The target was a YqcC-like domain-containing protein from Alteromonas halophila, possibly a single domain of the full protein.

Target sequence: MAGAGNTVSQQVQQLLAQLEAELKKQGEWATISPHPSQLASQAPFAVDTLTFCEWLQFIFLPKLSALVEQGQPLPPMAIAPAAEVYLPQQLEQGAEEVIAVLVKLDAMANNA

Starting minibinder, 77 residues: SNELKAYRLLVTAKLNGVEFKQVANVEAYSVEEAKEKIKELWREAYLKTGYKDFSIEAELLEEGPAEEFEDYEENYI

The two are predicted to dock like this:
């Protein structure tokens, strides 16, 4: 049970760990990083250079983790709806589990 | 007004009836230019990857000096 020791920061970190675990479970956790030019895409979710799972692993997770470690608030976001559009193109199963974590992260970001 | 600045924008896309949001950081000479830059980038990206039914809006969250832009360039979420 989440107790008195779980701050917003700790809850976000737990959700990020769950997201990583779910990506690994689905076989979507890469050991080789995409080329820097792919990571520098300014397209939405790097849709032109990365799969959505790659965007989560190499862009989203590191950025949110850094914000939390720096004591910065999460930006307003609605990532779970994007996952509903993009994940069915990539995952045979387990999209719902990934989306559920993202719903909670969106709620944490927008409940400020 | 001719000064290059960094702009943090909340970009809302509606794609196939689904609305989602992402923060983007843009260098520009005005907030109006920054908004148009990111809207064009997203429109082009969606068209190039085969999406047709979308709309994009941008809202200013914050702005700052361009000399600090390196930090802004890596803040897409």
């Amino acid at each position: 049970m989440a107790g008195a020791g779980n701050t917003v920061s700790q809850q976000v970190q737990q959700l990020l760990a769950q997201l990583e675990a779910e990506l690994k479970k689905q076989g979507e956790w890469a050991t080789i990083s995409p080329h820097p030019s792919q990571l520098a895409s300014q397209a939405p979710f790097a849709v032109d250079t990365l799969t959505f799972c790659e965007w989560l692993q190499f862009i989203f997770l590191p950025k949110l983790s850094a914000l939390v470690e720096q004591g910065q608030p999460l930006p307003p976001m609605a990532i779970a709806p994007a996952a509903e559009v993009y994940l069915p193109q990539q995952l045979e199963q387990g999209a719902e589990e990934v989306i559920a974590v993202l719903v909670k992260l969106d709620a944490m970001a927008n409940n400020a | 007004s001719n000064e290059l600045k960094a702009y943090r924008l909340l970009v809302t896309a509606k794609l196939n009836g689904v609305e989602f949001k992402q923060v983007a950081n843009v260098e520009a000479y005005s907030v109006e230019e920054a908004k148009e830059k990111i809207k064009e980038l997203w429109r082009e990206a969606y068209l190039k990857t085969g999406y047709k039914d979308f709309s994009i809006e941008a809202e200013l969250l914050e702005e700052g000096p361009a000399e600090e832009f390196e930090d802004y360039e890596e803040n897409y979420i």

The target's site combined two loop segments, Q42 to D48 and P75 to A78, with helical residues including F60, K63, L64, A82, V85 and Y86. The binder met it mainly through its second strand, first helix and C-terminal tail. All structures and binding effects here were computed, and none were measured.

Round 1 tried A24H+W42Y. Binder A24, in the second strand, had no steady contact, while W42, in the first helix, rested on target P44. The predicted association deteriorated, and the start remained the running best. No reliable pose emerged, and neither replacement could be singled out.

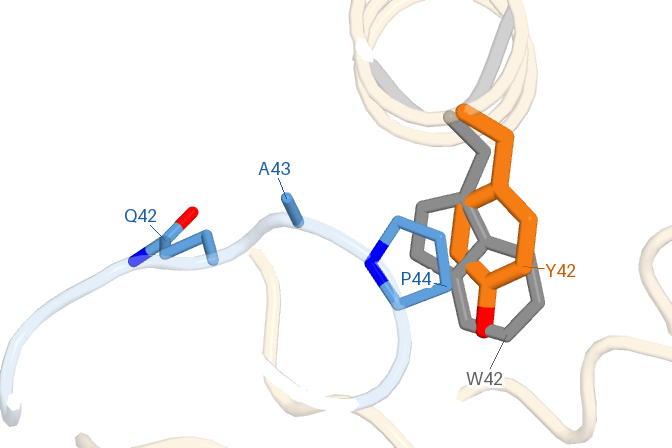
W42Y beside target Q42, A43 and P44, with the old side chain gray, the new one orange and the target's residues blue. Dashes in these pictures mark polar contacts in a single prediction; the description keeps to bonds found in a majority of the models.

Round 2 tried F20R+Y76K. Binder F20, in the second strand, lay against target F45, P81 and A82, and tail residue Y76 against target Q42. In prediction, this variant fell far short of the running best. Its placement was uncertain, but a charge facing that nonpolar patch was a plausible cost.

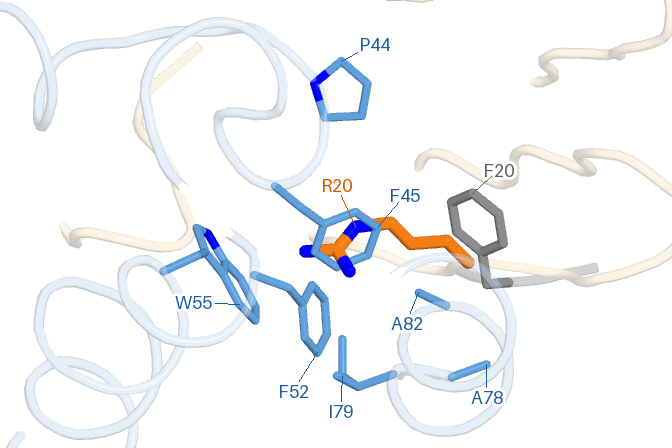
F20R, laid onto the earlier pose, near target F45, W55, I79 and A82.

Round 3 tried V18L+E74S. Binder V18, in the second strand, touched target P81 and V85, while E74, in the second helix, grazed target K63. The variant was predicted to bind about as before and was not kept. L18 retained only P81 and S74 still grazed K63, suggesting that the V85 contact was dispensable here.

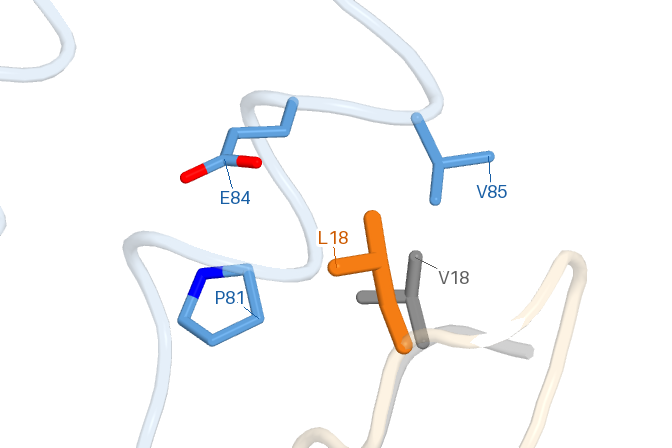
V18L beside target P81, E84 and V85.

Round 4 tried L41N+L61D. Binder L41, in the first helix, met target Q42, and L61, in the third strand, met target P76. The modelled association held, leaving the running best unchanged. N41 only brushed Q42, D61 had no steady contact, and binder T49 left target V47. Possibly in compensation, binder L15 settled on target V85 and W42 hydrogen-bonded to the target Q42 backbone.

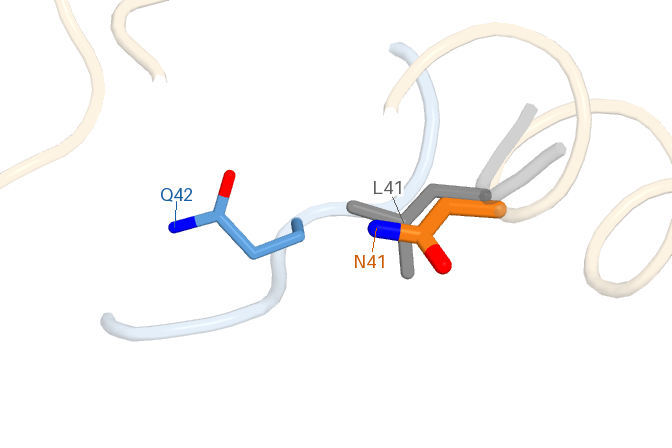
L41N beside target Q42.

Round 5 tried K21L+Q22M in the second strand. Binder K21 lay on target M77 and A78, sharing a backbone hydrogen bond with A78, while Q22 touched target F45 and bonded to its backbone. The variant matched the running best in predicted binding and was set aside. L21 kept lysine's contacts and added target P76, which binder L10 lost. M22 gave up its hydrogen bond but reached target W55 and I79, perhaps an even trade.

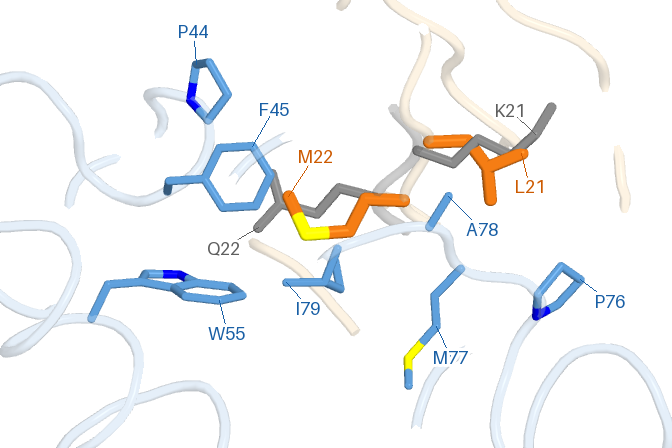
K21L+Q22M among target F45, W55, P76, M77, A78 and I79.

Round 6 tried I77T. The binder's terminal isoleucine nestled among target F60, K63, L64 and P75. The variant was predicted to bind more loosely and was dropped. T77 left that cluster and made a backbone hydrogen bond to target Q42. Threonine was probably too small and polar to replace the nonpolar packing.

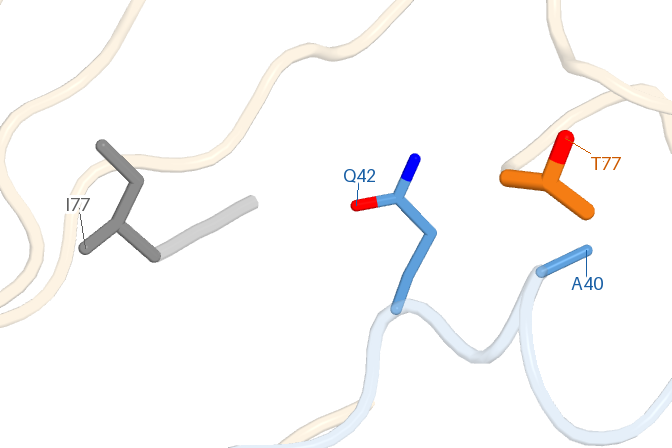
I77T near target A40 and Q42, with the old binder laid onto the new pose.

Round 7 tried L10F+I77M. Binder L10, in the first strand, touched target P76, and I77 occupied the cluster around target F60. The computed association deteriorated sharply, and both were discarded. No dependable pose was found. Since both new residues were nonpolar, shape may have mattered at either position.

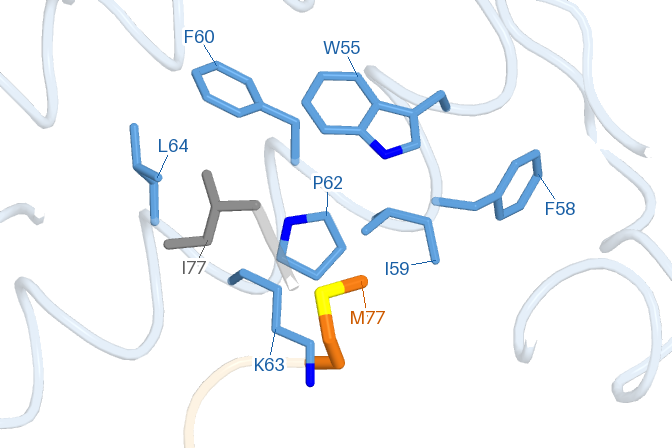
I77M, laid onto the earlier pose, near target I59, F60, K63 and L64.

Round 8 tried L15N. Binder L15, in the first strand, only skimmed target V85 and Y86. The variant underperformed the running best in predicted binding and was dropped, with its pose unresolved. Such light contacts did not explain the loss, though leucine may have supported the binder's own fold.

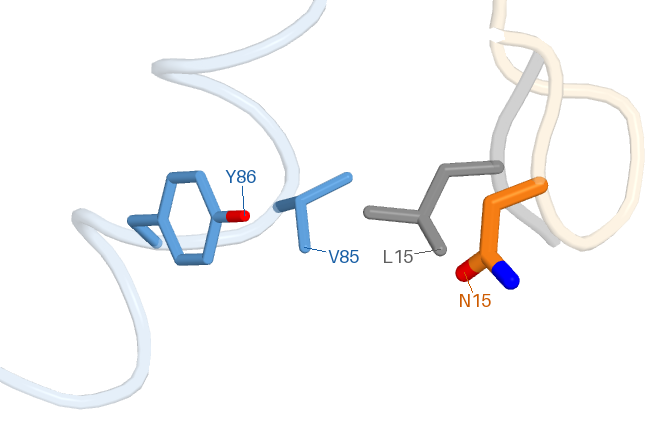
L15N beside target V85 and Y86.

Round 9 tried A45V+Y76W. Binder A45, in the first helix, sat on target A43 and P44, and Y76 on target Q42. The variant was expected to bind as before and was not adopted. V45 kept both contacts, while W76 merely grazed target K63. Binder N25 and W42 gained contacts around target Q42 and A43, as binder Y46, T49 and Y51 lost some with target Y86 and V47. These shifts may have cancelled out.

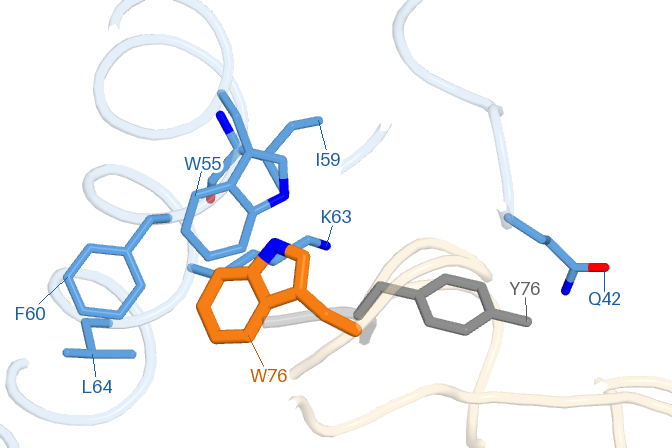
Y76W near target Q42, F60, K63 and L64.

Round 10 tried E74H, where the binder's glutamate had lightly touched target K63. The predicted association held, and the running best stayed. H74 made no steady contact, so any attraction between the opposite charges had apparently counted for little.

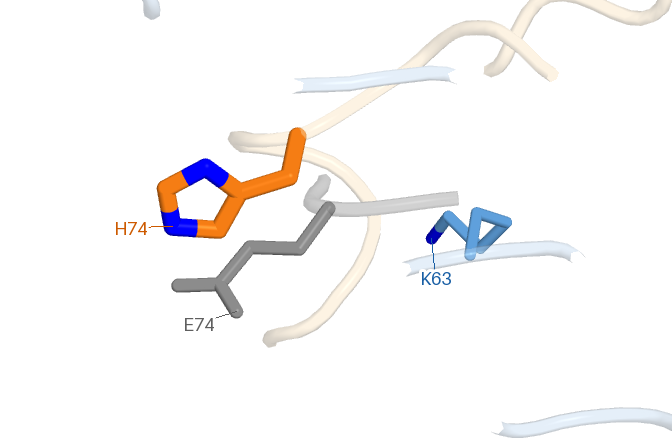
E74H near target K63.

Round 11 tried Q22Y, replacing the binder glutamine that touched and hydrogen-bonded to target F45. This variant trailed the running best by far in predicted binding and was discarded. It had no trustworthy pose. Methionine had been tolerated without that bond, alongside K21L, so the bulky, rigid ring was the likelier problem.

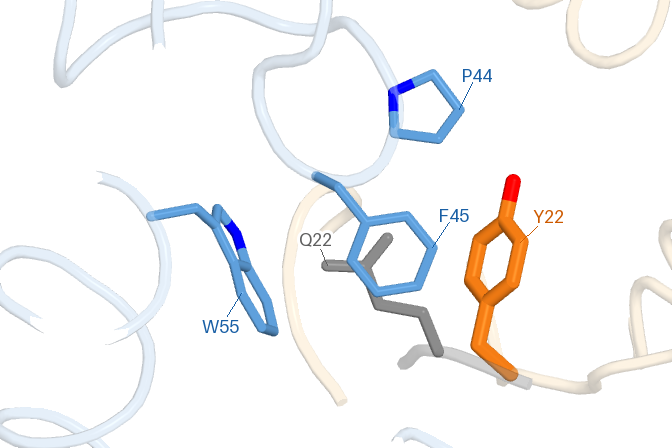
Q22Y beside target P44, F45 and W55.

Round 12 tried L10N+L15Q. These first-strand binder leucines had touched target P76 and skimmed target V85 and Y86, respectively. The variant was modelled to bind more loosely and was not kept. Its pose was uncertain. The result echoed L15N in suggesting a preference for nonpolar residues here, though the two effects could not be separated.

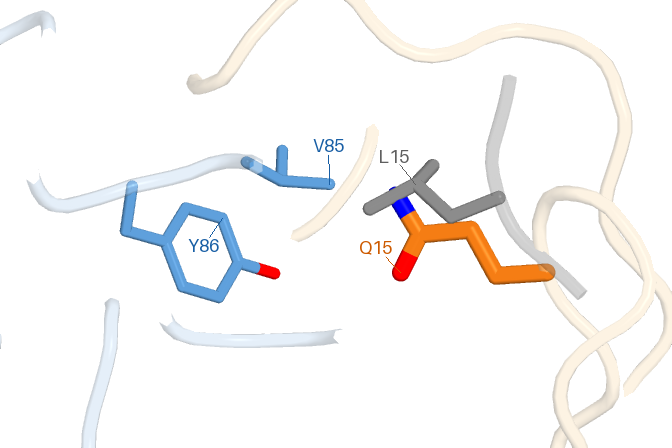
L15Q beside target V85 and Y86.

Round 13 tried E74M, again at the binder position bordering target K63. The computed association held, and the starting design stayed in place. M74 grazed K63 much as glutamate had, consistent with a peripheral position.

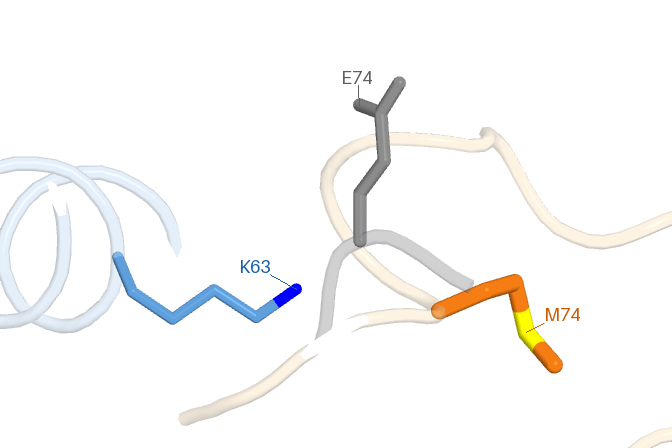
E74M near target K63.

Round 14 tried F20N+Y46Q. Binder F20 covered target F45, P81 and A82, while Y46, in the first helix, touched target P44 and hydrogen-bonded to target Y86. The variant was predicted to bind far worse than the running best and was dropped. No convincing pose remained. Exchanging two rings for amides probably removed too much nonpolar surface.

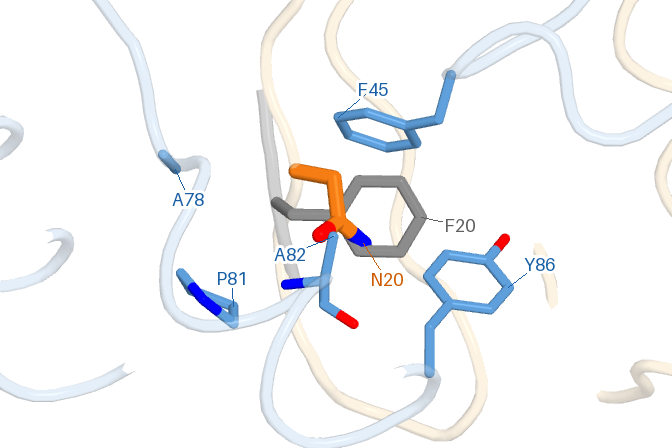
F20N among target F45, P81, A82 and Y86.

Round 15 tried F20M, changing only the binder ring that lay on target F45, P81 and A82. The variant was predicted to bind much more tightly and became the running best. M20 kept F45 and A82, exchanging P81 for target V85 and Y86, while binder V18 lost V85. Methionine's flexible chain probably fitted the patch better than a rigid ring, while staying nonpolar, unlike arginine or asparagine.

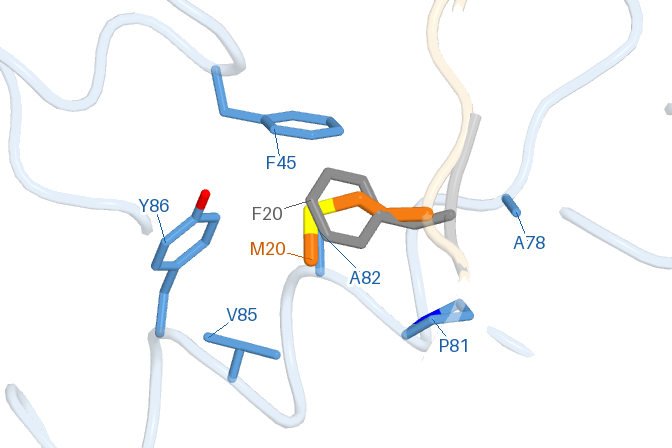
F20M among target F45, P81, A82, V85 and Y86.

Round 16 added T49Q+E73K. Binder T49, in the first helix, touched target V47, and E73, in the second, grazed target K63. The predicted association improved, and both were carried forward. Q49 still met V47, K73 made a backbone hydrogen bond to K63, and binder Y51 stopped packing against target Y86. A backbone bond does not require lysine, so the contacts did not clearly explain the gain.

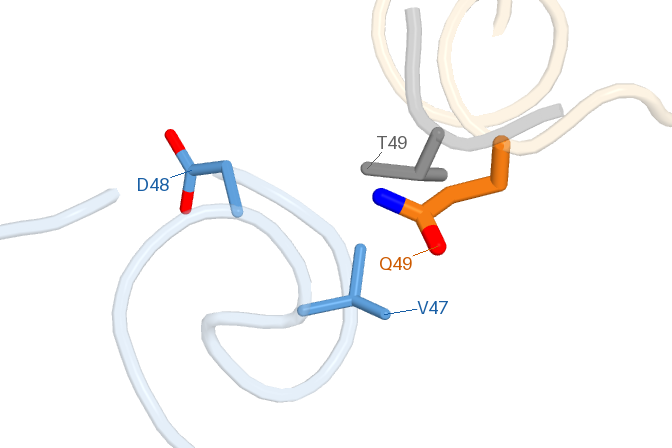
T49Q beside target V47 and D48.

Round 17 added V23T+A24I in the second strand. Binder V23 touched target P75, while A24 had no steady partner. The variant outperformed the running best in predicted binding and replaced it. T23 hydrogen-bonded to the target P76 backbone, I24 reached target Q42, and binder W42 gained target A43. Threonine added a hydroxyl to a valine-like shape and isoleucine added reach, both suiting a strand, so either may have helped.

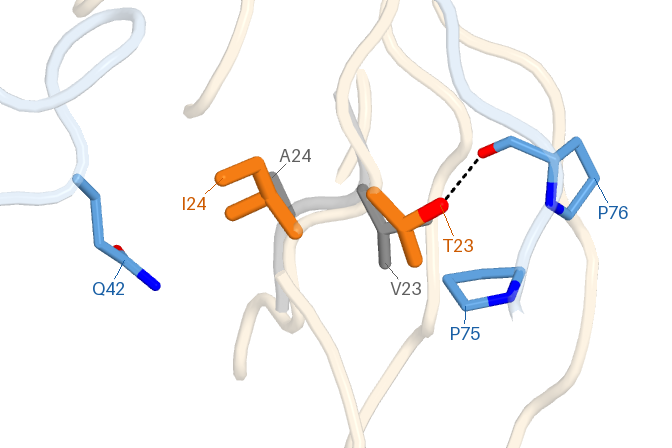
V23T+A24I beside target Q42, P75 and P76.

The best design overall carried F20M+V23T+A24I+T49Q+E73K. It was predicted to bind far better than the start, with a confidently modelled interface.

Final sequence: SNELKAYRLLVTAKLNGVEMKQTINVEAYSVEEAKEKIKELWREAYLKQGYKDFSIEAELLEEGPAEEFEDYKENYI

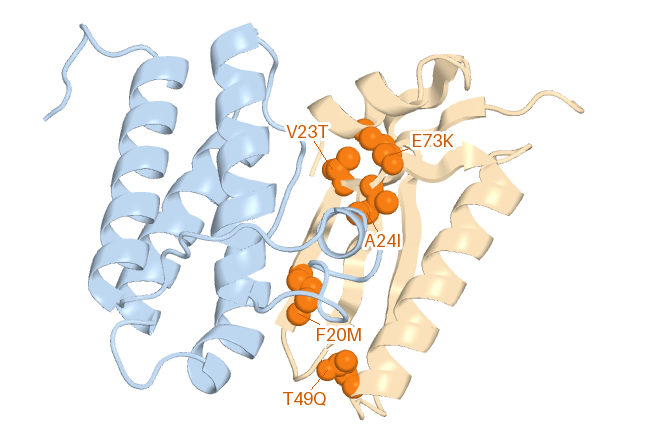
The final complex, with the target pale blue, the binder pale orange and side chains differing from the start as orange spheres.

Against this target, the predictions favored an interface built around the binder's second strand, with flexible, nonpolar M20 on target F45, A82 and V85 as the clearest gain. Binder position 21 supplied a backbone bond to target A78, and position 22 suited a slender side chain beside target F45. Binder T23 and I24 were favored together, offering a hydroxyl to the target P76 backbone and nonpolar surface to target Q42. Binder W42, A45 and Y46 covered target P44, Q49 (favored jointly with K73) met target V47, and branched, nonpolar I77 lay among target F60, K63, L64 and P75.

The predictions argued against tyrosine at binder position 22, asparagine at 15 and threonine at 77. Less directly, from paired replacements, they disfavored polar or charged residues at 20 and departures from leucine at 10. Binder position 74 accepted varied side chains with little predicted effect.